The binder covers a mostly helical surface of its target, a DtxR family iron (metal) dependent repressor from Erysipelotrichaceae. A leucine-rich patch edged by lysines and asparagines lies beside a stretch crowded with glutamates. All structures and outcomes here are computed, and experiments might tell a different story.

Target sequence: MNHSDRLGESAEMYLETILLLEKNGKVRSVDIAKSLNVSKPSVNKAMNVLKEMGFVTQETYGEVHLTEAGRQKASDVYNRHEILCDFLEGVLHVSRENAENDACKIEHVVCDETINKIKEFMKK

Starting minibinder, 90 residues: GDADLEELAQFFRAQLERRAENPKDRALAAELAERLKAEFREALAKGDKPRTPAIIYVLFQEFGKRTGRPNPPQLGLRMLRQLARFQRSQ

The two are predicted to dock like this:
Amino acid sequence: MNHSDRLGESAEMYLETILLLEKNGKVRSVDIAKSLNVSKPSVNKAMNVLKEMGFVTQETYGEVHLTEAGRQKASDVYNRHEILCDFLEGVLHVSRENAENDACKIEHVVCDETINKIKEFMKK
Amino acid sequence: GDADLEELAQFFRAQLERRAENPKDRALAAELAERLKAEFREALAKGDKPRTPAIIYVLFQEFGKRTGRPNPPQLGLRMLRQLARFQRSQ
């Protein structure tokens, strides 16, 4: 199984990508494919899964939109990553590159309690 | 500001350098990071915000083609996060 198929199976990655791309304009399947360096068929497969999950809708001409549920999930994913990056950079003074890389690895194995405690700590 | 764009470009360069196997590839990463800054300045001066993700993609594709090495998974997502951070600082 190739990298494109594996990445295309990660609903959270696609949702976060759509969220971040819409800050720069309308989001189409080709924009997602370019951003993630995955094939357009892989994106189409992922969009069908996300539609079935209730996280996206897709216009006849390929424009992709987050539903309310999809936007909440994408925002949660993005916020978890940013909380970890802000802690690693701002509190522990880890370089931005290492903080980004470590946050990507940590966010997959850390529970909600830990993230919430980190967030509370940084508010002080 | 120019400091924020420099920071974004240094992050971009670092992502490419993690893939570099030799001095020629590291030199290419440095070249593409300078091009990122130049193209971002042009796009932002014109108010062409939608072009900024495209610039990143094109330069990553160029690195991959000239080095023969595929881009790592999620590389684009990492750069979209950094672009969002850059945009917040503007």
């Amino acid at each position: 199984m190739n990298h494109s198929d594996r990445l295309g199976e990660s609903a959270e990655m696609y949702l976060e990508t759509i969220l971040l791309l819409e800050k720069n304009g309308k989001v189409r399947s080709v924009d997602i494919a370019k951003s993630l360096n995955v094939s357009k068929p892989s994106v189409n497969k992922a969009m069908n899964v996300l539609k079935e999950m209730g996280f996206v809708t897709q216009e006849t001409y390929g424009e992709v939109h987050l539903t309310e549920a999809g936007r909440q999930k994408a925002s949660d994913v993005y916020n978890r990553h940013e909380i970890l990056c802000d802690f690693l950079e701002g509190v522990l003074h880890v370089s931005r590159e290492n903080a980004e890389n470590d946050a990507c690895k940590i966010e997959h194995v850390v529970c909600d309690e830990t993230i919430n405690k980190i967030k509370e700590f940084m508010k002080k | 500001g120019d400091a924020d764009l420099e920071e974004l470009a240094q992050f971009f360069r670092a992502q490419l350098e993690r893939r570099a196997e030799n001095p020629k590839d590291r030199a290419l990463a440095a070249e593409l990071a300078e091009r990122l800054k130049a193209e971002f300045r042009e796009a932002l001066a014109k108010g062409d915000k939608p072009r900024t993700p495209a610039i990143i993609y094109v330069l990553f594709q160029e690195f991959g083609k000239r080095t023969g090495r595929p881009n790592p998974p999620q590389l684009g997502l990492r750069m979209l996060r950094q672009l969002a951070r850059f945009q917040r600082s503007q």

Each design makes a swap in the binder and is compared with the reference, the best design so far.

How would you characterise the impact of V58E on the bound state?

Prediction: The bound state is stabilised. Neither valine nor glutamate at this helix 3 position keeps contact with the target, and binder A14 loses its packing against target E97, so the contacts do not explain the gain. V58E joins the reference.

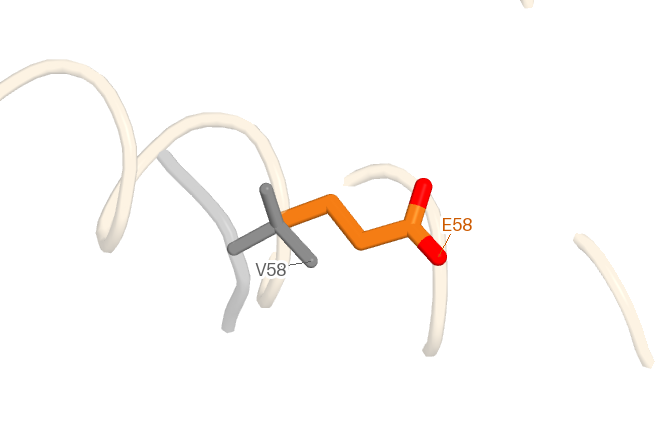
V58E, with the old side chain gray and the new one orange; target residues, blue in close-ups, are too distant to appear here. Each close-up shows one of several predicted models, with close polar atoms joined by dashes; the text follows the consensus of the predictions, so the two can differ.

Does E34A reduce the binder's affinity for the target?

Prediction: No, affinity seems steady. This helix 2 position has no lasting target contact with either side chain. Elsewhere, binder A14 meets target E97 and binder R18 hydrogen-bonds to target N98, without evident benefit. The reference keeps E34.

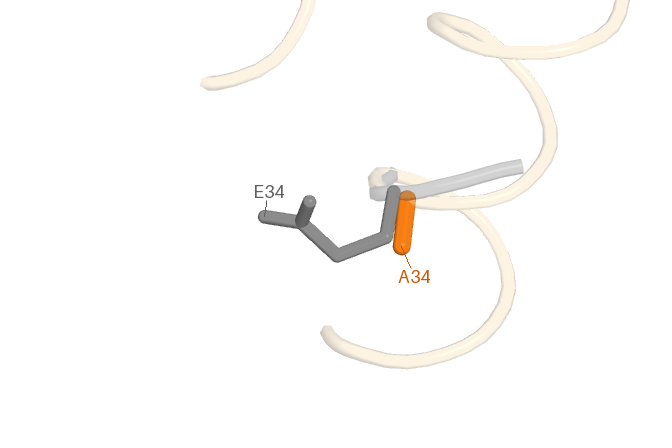
E34A, with no target residue near enough to draw.

Is binding increased, decreased or unchanged by Q82D?

Prediction: Greatly decreased. In the reference, Q82 on helix 4 hydrogen-bonds to target E100. With aspartate, the binder cannot be placed reliably. A shorter, negative side chain probably forfeits that bond and repels the glutamate. Q82 stays.

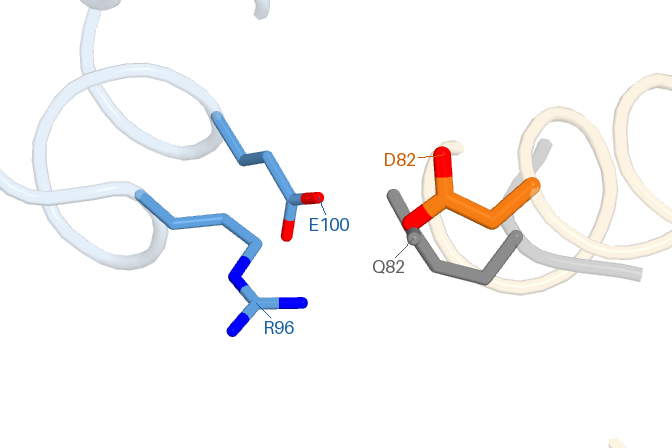
Q82D beside target R96 and E100.

What would you expect from a binder carrying R88P?

Prediction: Weaker binding, likely. Arginine, near the end of helix 4, forms a hydrogen bond with target Y78 and a salt bridge with target E82, and proline keeps neither. Binder R85 and Q87 also lose their respective links to target E89 and N24, suggesting that proline disturbs the helix. The swap is dropped.

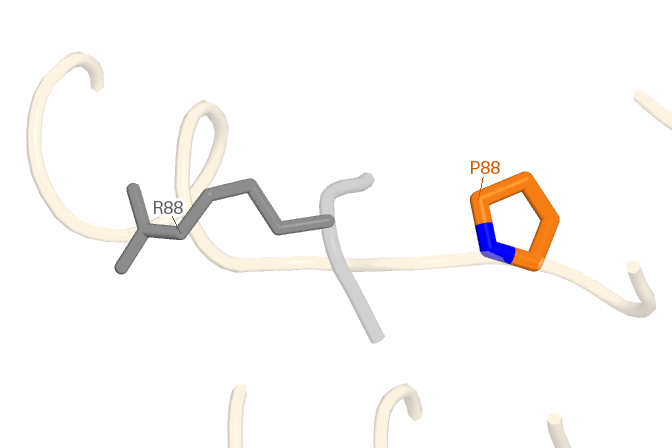
R88P, with the old binder laid onto the new pose and no target residue in range.

How does F11W affect the bound state?

Prediction: It is destabilised. Phenylalanine on helix 1 rests against target R96, E97 and E100, presumably along their hydrocarbon stems. Tryptophan holds none of these contacts, perhaps because its larger ring fits poorly, and the salt bridge from binder R85 to target E89 also goes. F11 remains.

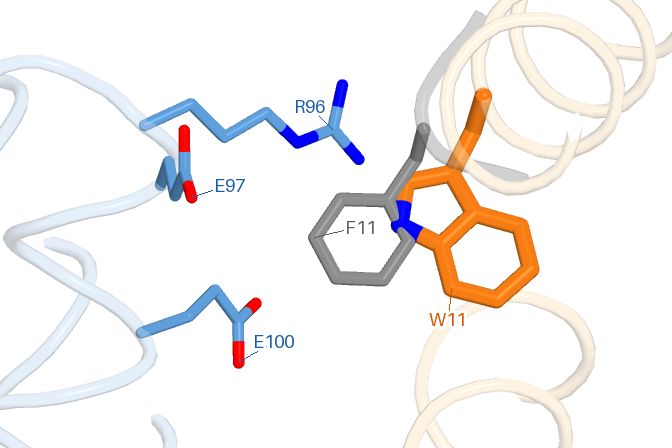
F11W with target R96, E97 and E100.

Does R81Q lower affinity for the target?

Prediction: Yes, affinity seems to fall sharply. From helix 4, arginine makes salt bridges to target E16, E100 and E107 and lies against target H81. Glutamine yields no trustworthy bound arrangement, plausibly because a neutral amide cannot offset the clustered negative charge. The reference retains R81.

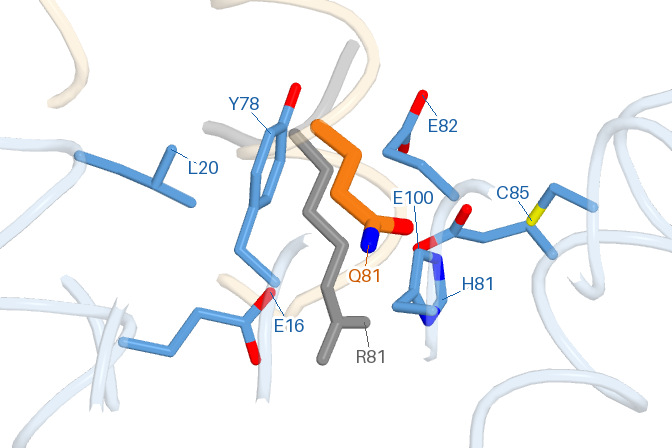
R81Q laid onto the reference pose, with target residues including E16, H81 and E100.

How would you classify the effect of L77F on binding?

Prediction: Binding is decreased. Both side chains reach from helix 4 to target M13, E16 and L36. Binder A14 gains packing against target E97 while binder R18 loses it, and the backbone hydrogen bond from binder N71 to target N37 disappears. The bulkier ring may nudge the nearby loop out of place. L77 is kept.

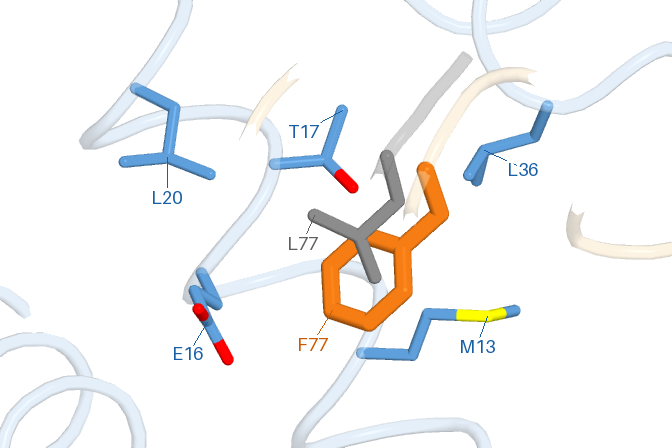
L77F among target M13, E16, T17, L20 and L36.

What would you expect if R81A were tested against the target?

Prediction: Much weaker binding, likely. Alanine removes the charge and reach that engage target E16, E100 and E107, and no dependable complex emerges. Since glutamine also fares badly, this helix 4 site appears to need a long, positive side chain. R81 stays.

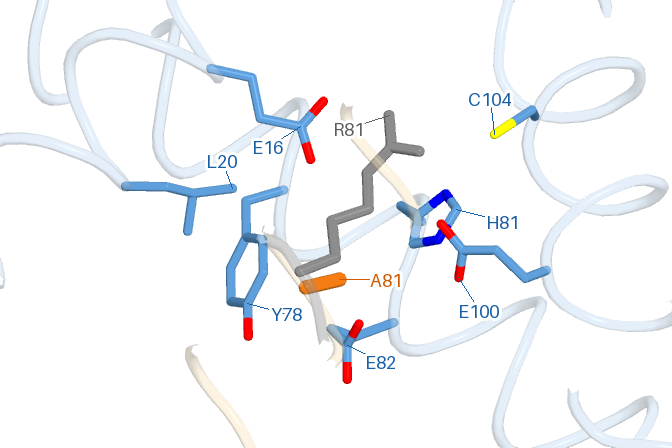
R81A laid onto the reference pose, with target residues including E16, H81 and E100.

What does Q87L do to the bound state?

Prediction: It is strongly destabilised. Glutamine, late in helix 4, hydrogen-bonds to target N24. With leucine, the binder's placement becomes uncertain, possibly because a hydrocarbon side chain offers that asparagine no polar partner. The swap is set aside.

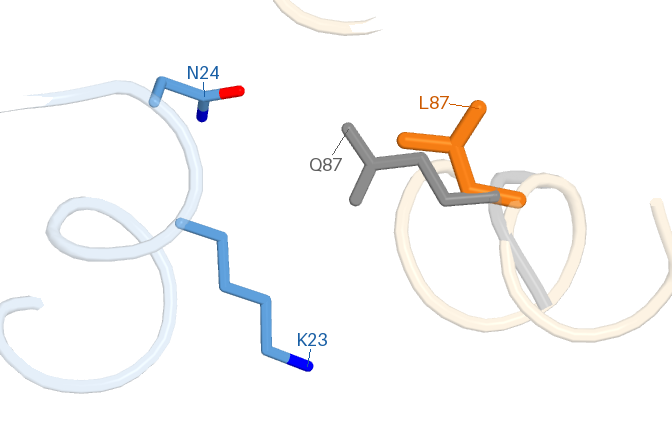
Q87L next to target K23 and N24.

Does L80Q weaken the binder's hold on the target?

Prediction: Yes, affinity seems to drop steeply. Leucine on helix 4 nestles against target L20 and L21, whereas glutamine keeps only L20. Burying a polar amide on this greasy patch is probably costly. The reference keeps L80.

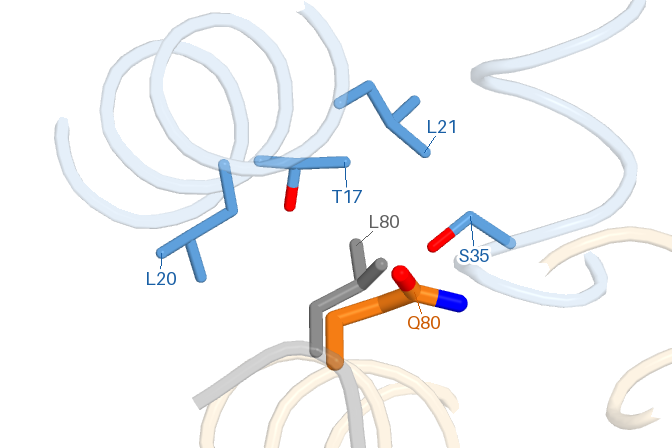
L80Q with target T17, L20, L21 and S35.

Does N71G leave binding increased, decreased or unchanged?

Prediction: Greatly decreased. This binder loop residue hydrogen-bonds through its backbone to target N37, which glycine merely grazes. Glycine has the same backbone groups, so its extra flexibility is a likely cause. N71 stays.

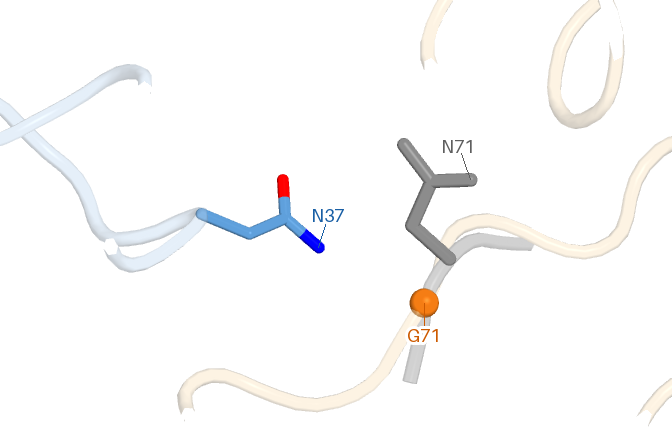
N71G beside target N37.

What should happen if the binder takes on R78M?

Prediction: Stronger binding, probably. Arginine on helix 4 hydrogen-bonds to target N101, while methionine lies against both E100 and N101. Binder A14 regains contact with target E97, and binder R18 exchanges its packing and salt bridge there for a hydrogen bond to target N98. A flexible nonpolar chain may fit this spot better, despite the acidic surroundings. R78M is carried forward with V58E.

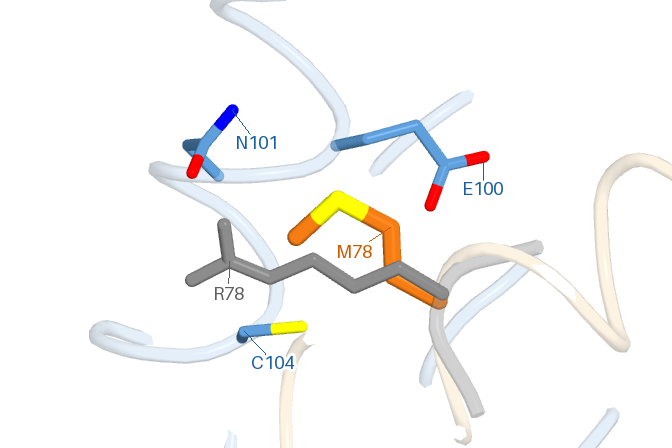
R78M with target E100, N101 and C104.

How would you describe the impact of L83F on the bound state?

Prediction: It is heavily destabilised. Either helix 4 side chain only brushes target N24. However, binder K49, P50 and P53 lose contacts with target K23, N24 and L21, respectively, even as binder Q82 gains a hydrogen bond to target R96. The ring may displace the start of helix 3. L83 remains.

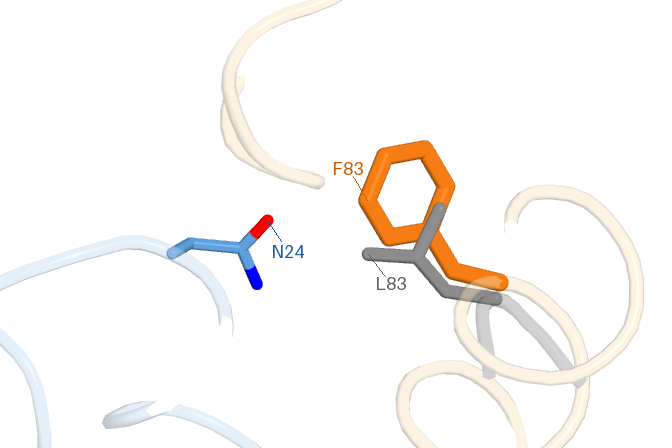
L83F near target N24.

Does Y57A reduce affinity for the target?

Prediction: No, affinity seems to increase. Tyrosine on helix 3 leans on target K34 and S35, and alanine keeps only K34. That lysine now forms a salt bridge with binder E58, and its backbone hydrogen-bonds to binder Q61. Removing the ring plausibly lets these polar partners approach. Y57A enters the reference.

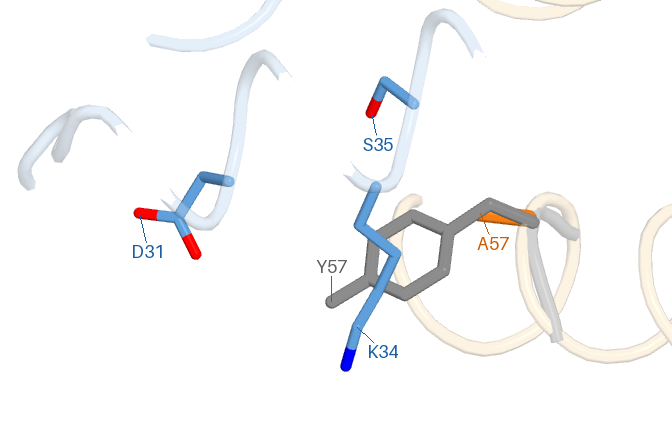
Y57A with target D31, K34 and S35.

With N71A, would you call binding increased, decreased or unchanged?

Prediction: About unchanged. Alanine preserves the loop's backbone hydrogen bond to target N37. Although glycine was tried on an earlier reference, the contrast suggests that backbone restraint matters more here than the asparagine amide. The reference is left as it is.

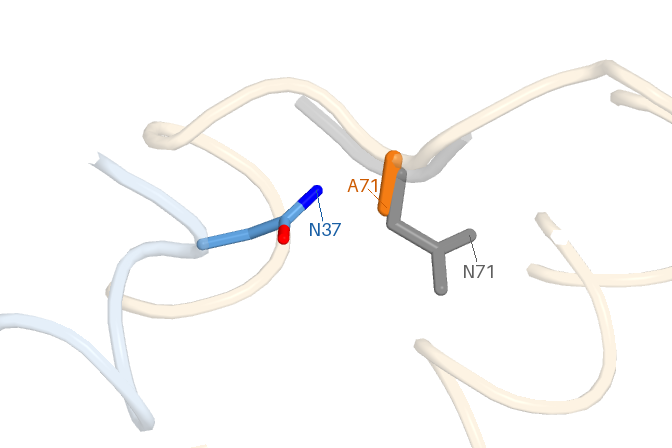
N71A beside target N37.

What would you expect from S89K?

Prediction: Roughly unchanged binding. At the tip of helix 4, neither serine nor lysine engages the target consistently, so the added charge apparently finds no partner. The swap is not kept.

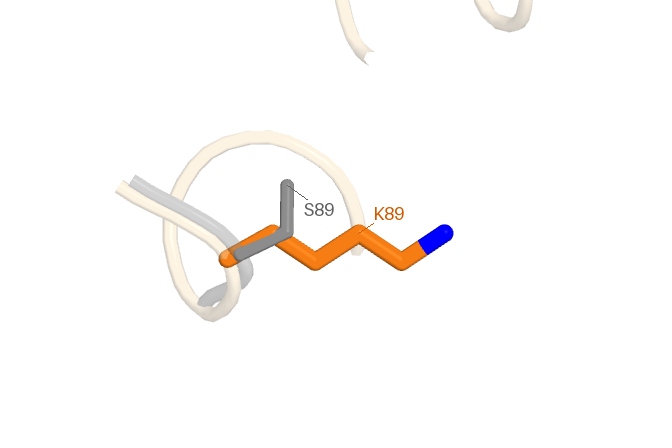
S89K, with no target residue close enough to show.

The best design of the series is Y57A+V58E+R78M, predicted to bind far better than the start and modelled with a confident interface.

Its sequence: GDADLEELAQFFRAQLERRAENPKDRALAAELAERLKAEFREALAKGDKPRTPAIIAELFQEFGKRTGRPNPPQLGLMMLRQLARFQRSQ

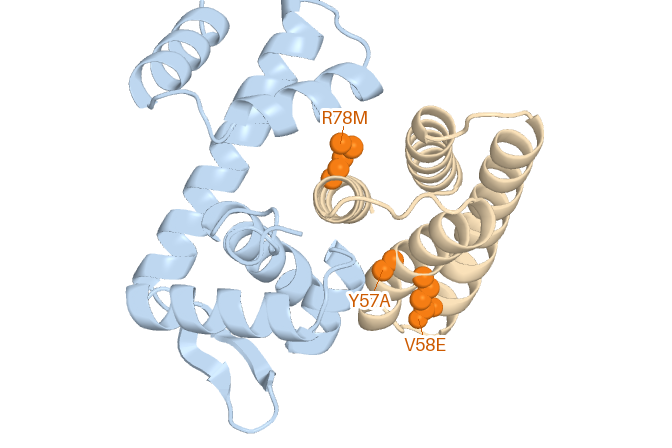
The whole final complex, with the target pale blue, the binder pale orange and the side chains changed by Y57A+V58E+R78M as orange spheres.

What, then, does this target want from a binder? The predictions favor an interface carried by helix 4, with long, positive R81 facing the target's glutamates, leucines at 77 and 80 on the hydrophobic patch, and methionine at 78. They also favor hydrogen-bonding side chains at binder Q82, Q87 and R88, facing target E100, N24 and Y78. Around this core, they prefer phenylalanine at binder position 11, a small residue at 57 with glutamate at 58 to meet target K34, and a loop whose backbone holds target N37.

They argue against larger rings at binder positions 11, 77 and 83, a polar residue at 80, loss of charge at 81, an acid at 82 and a hydrophobic residue at 87. Glycine at 71 and proline at 88 are also disfavored, probably because both unsettle the backbone that presents the contacts.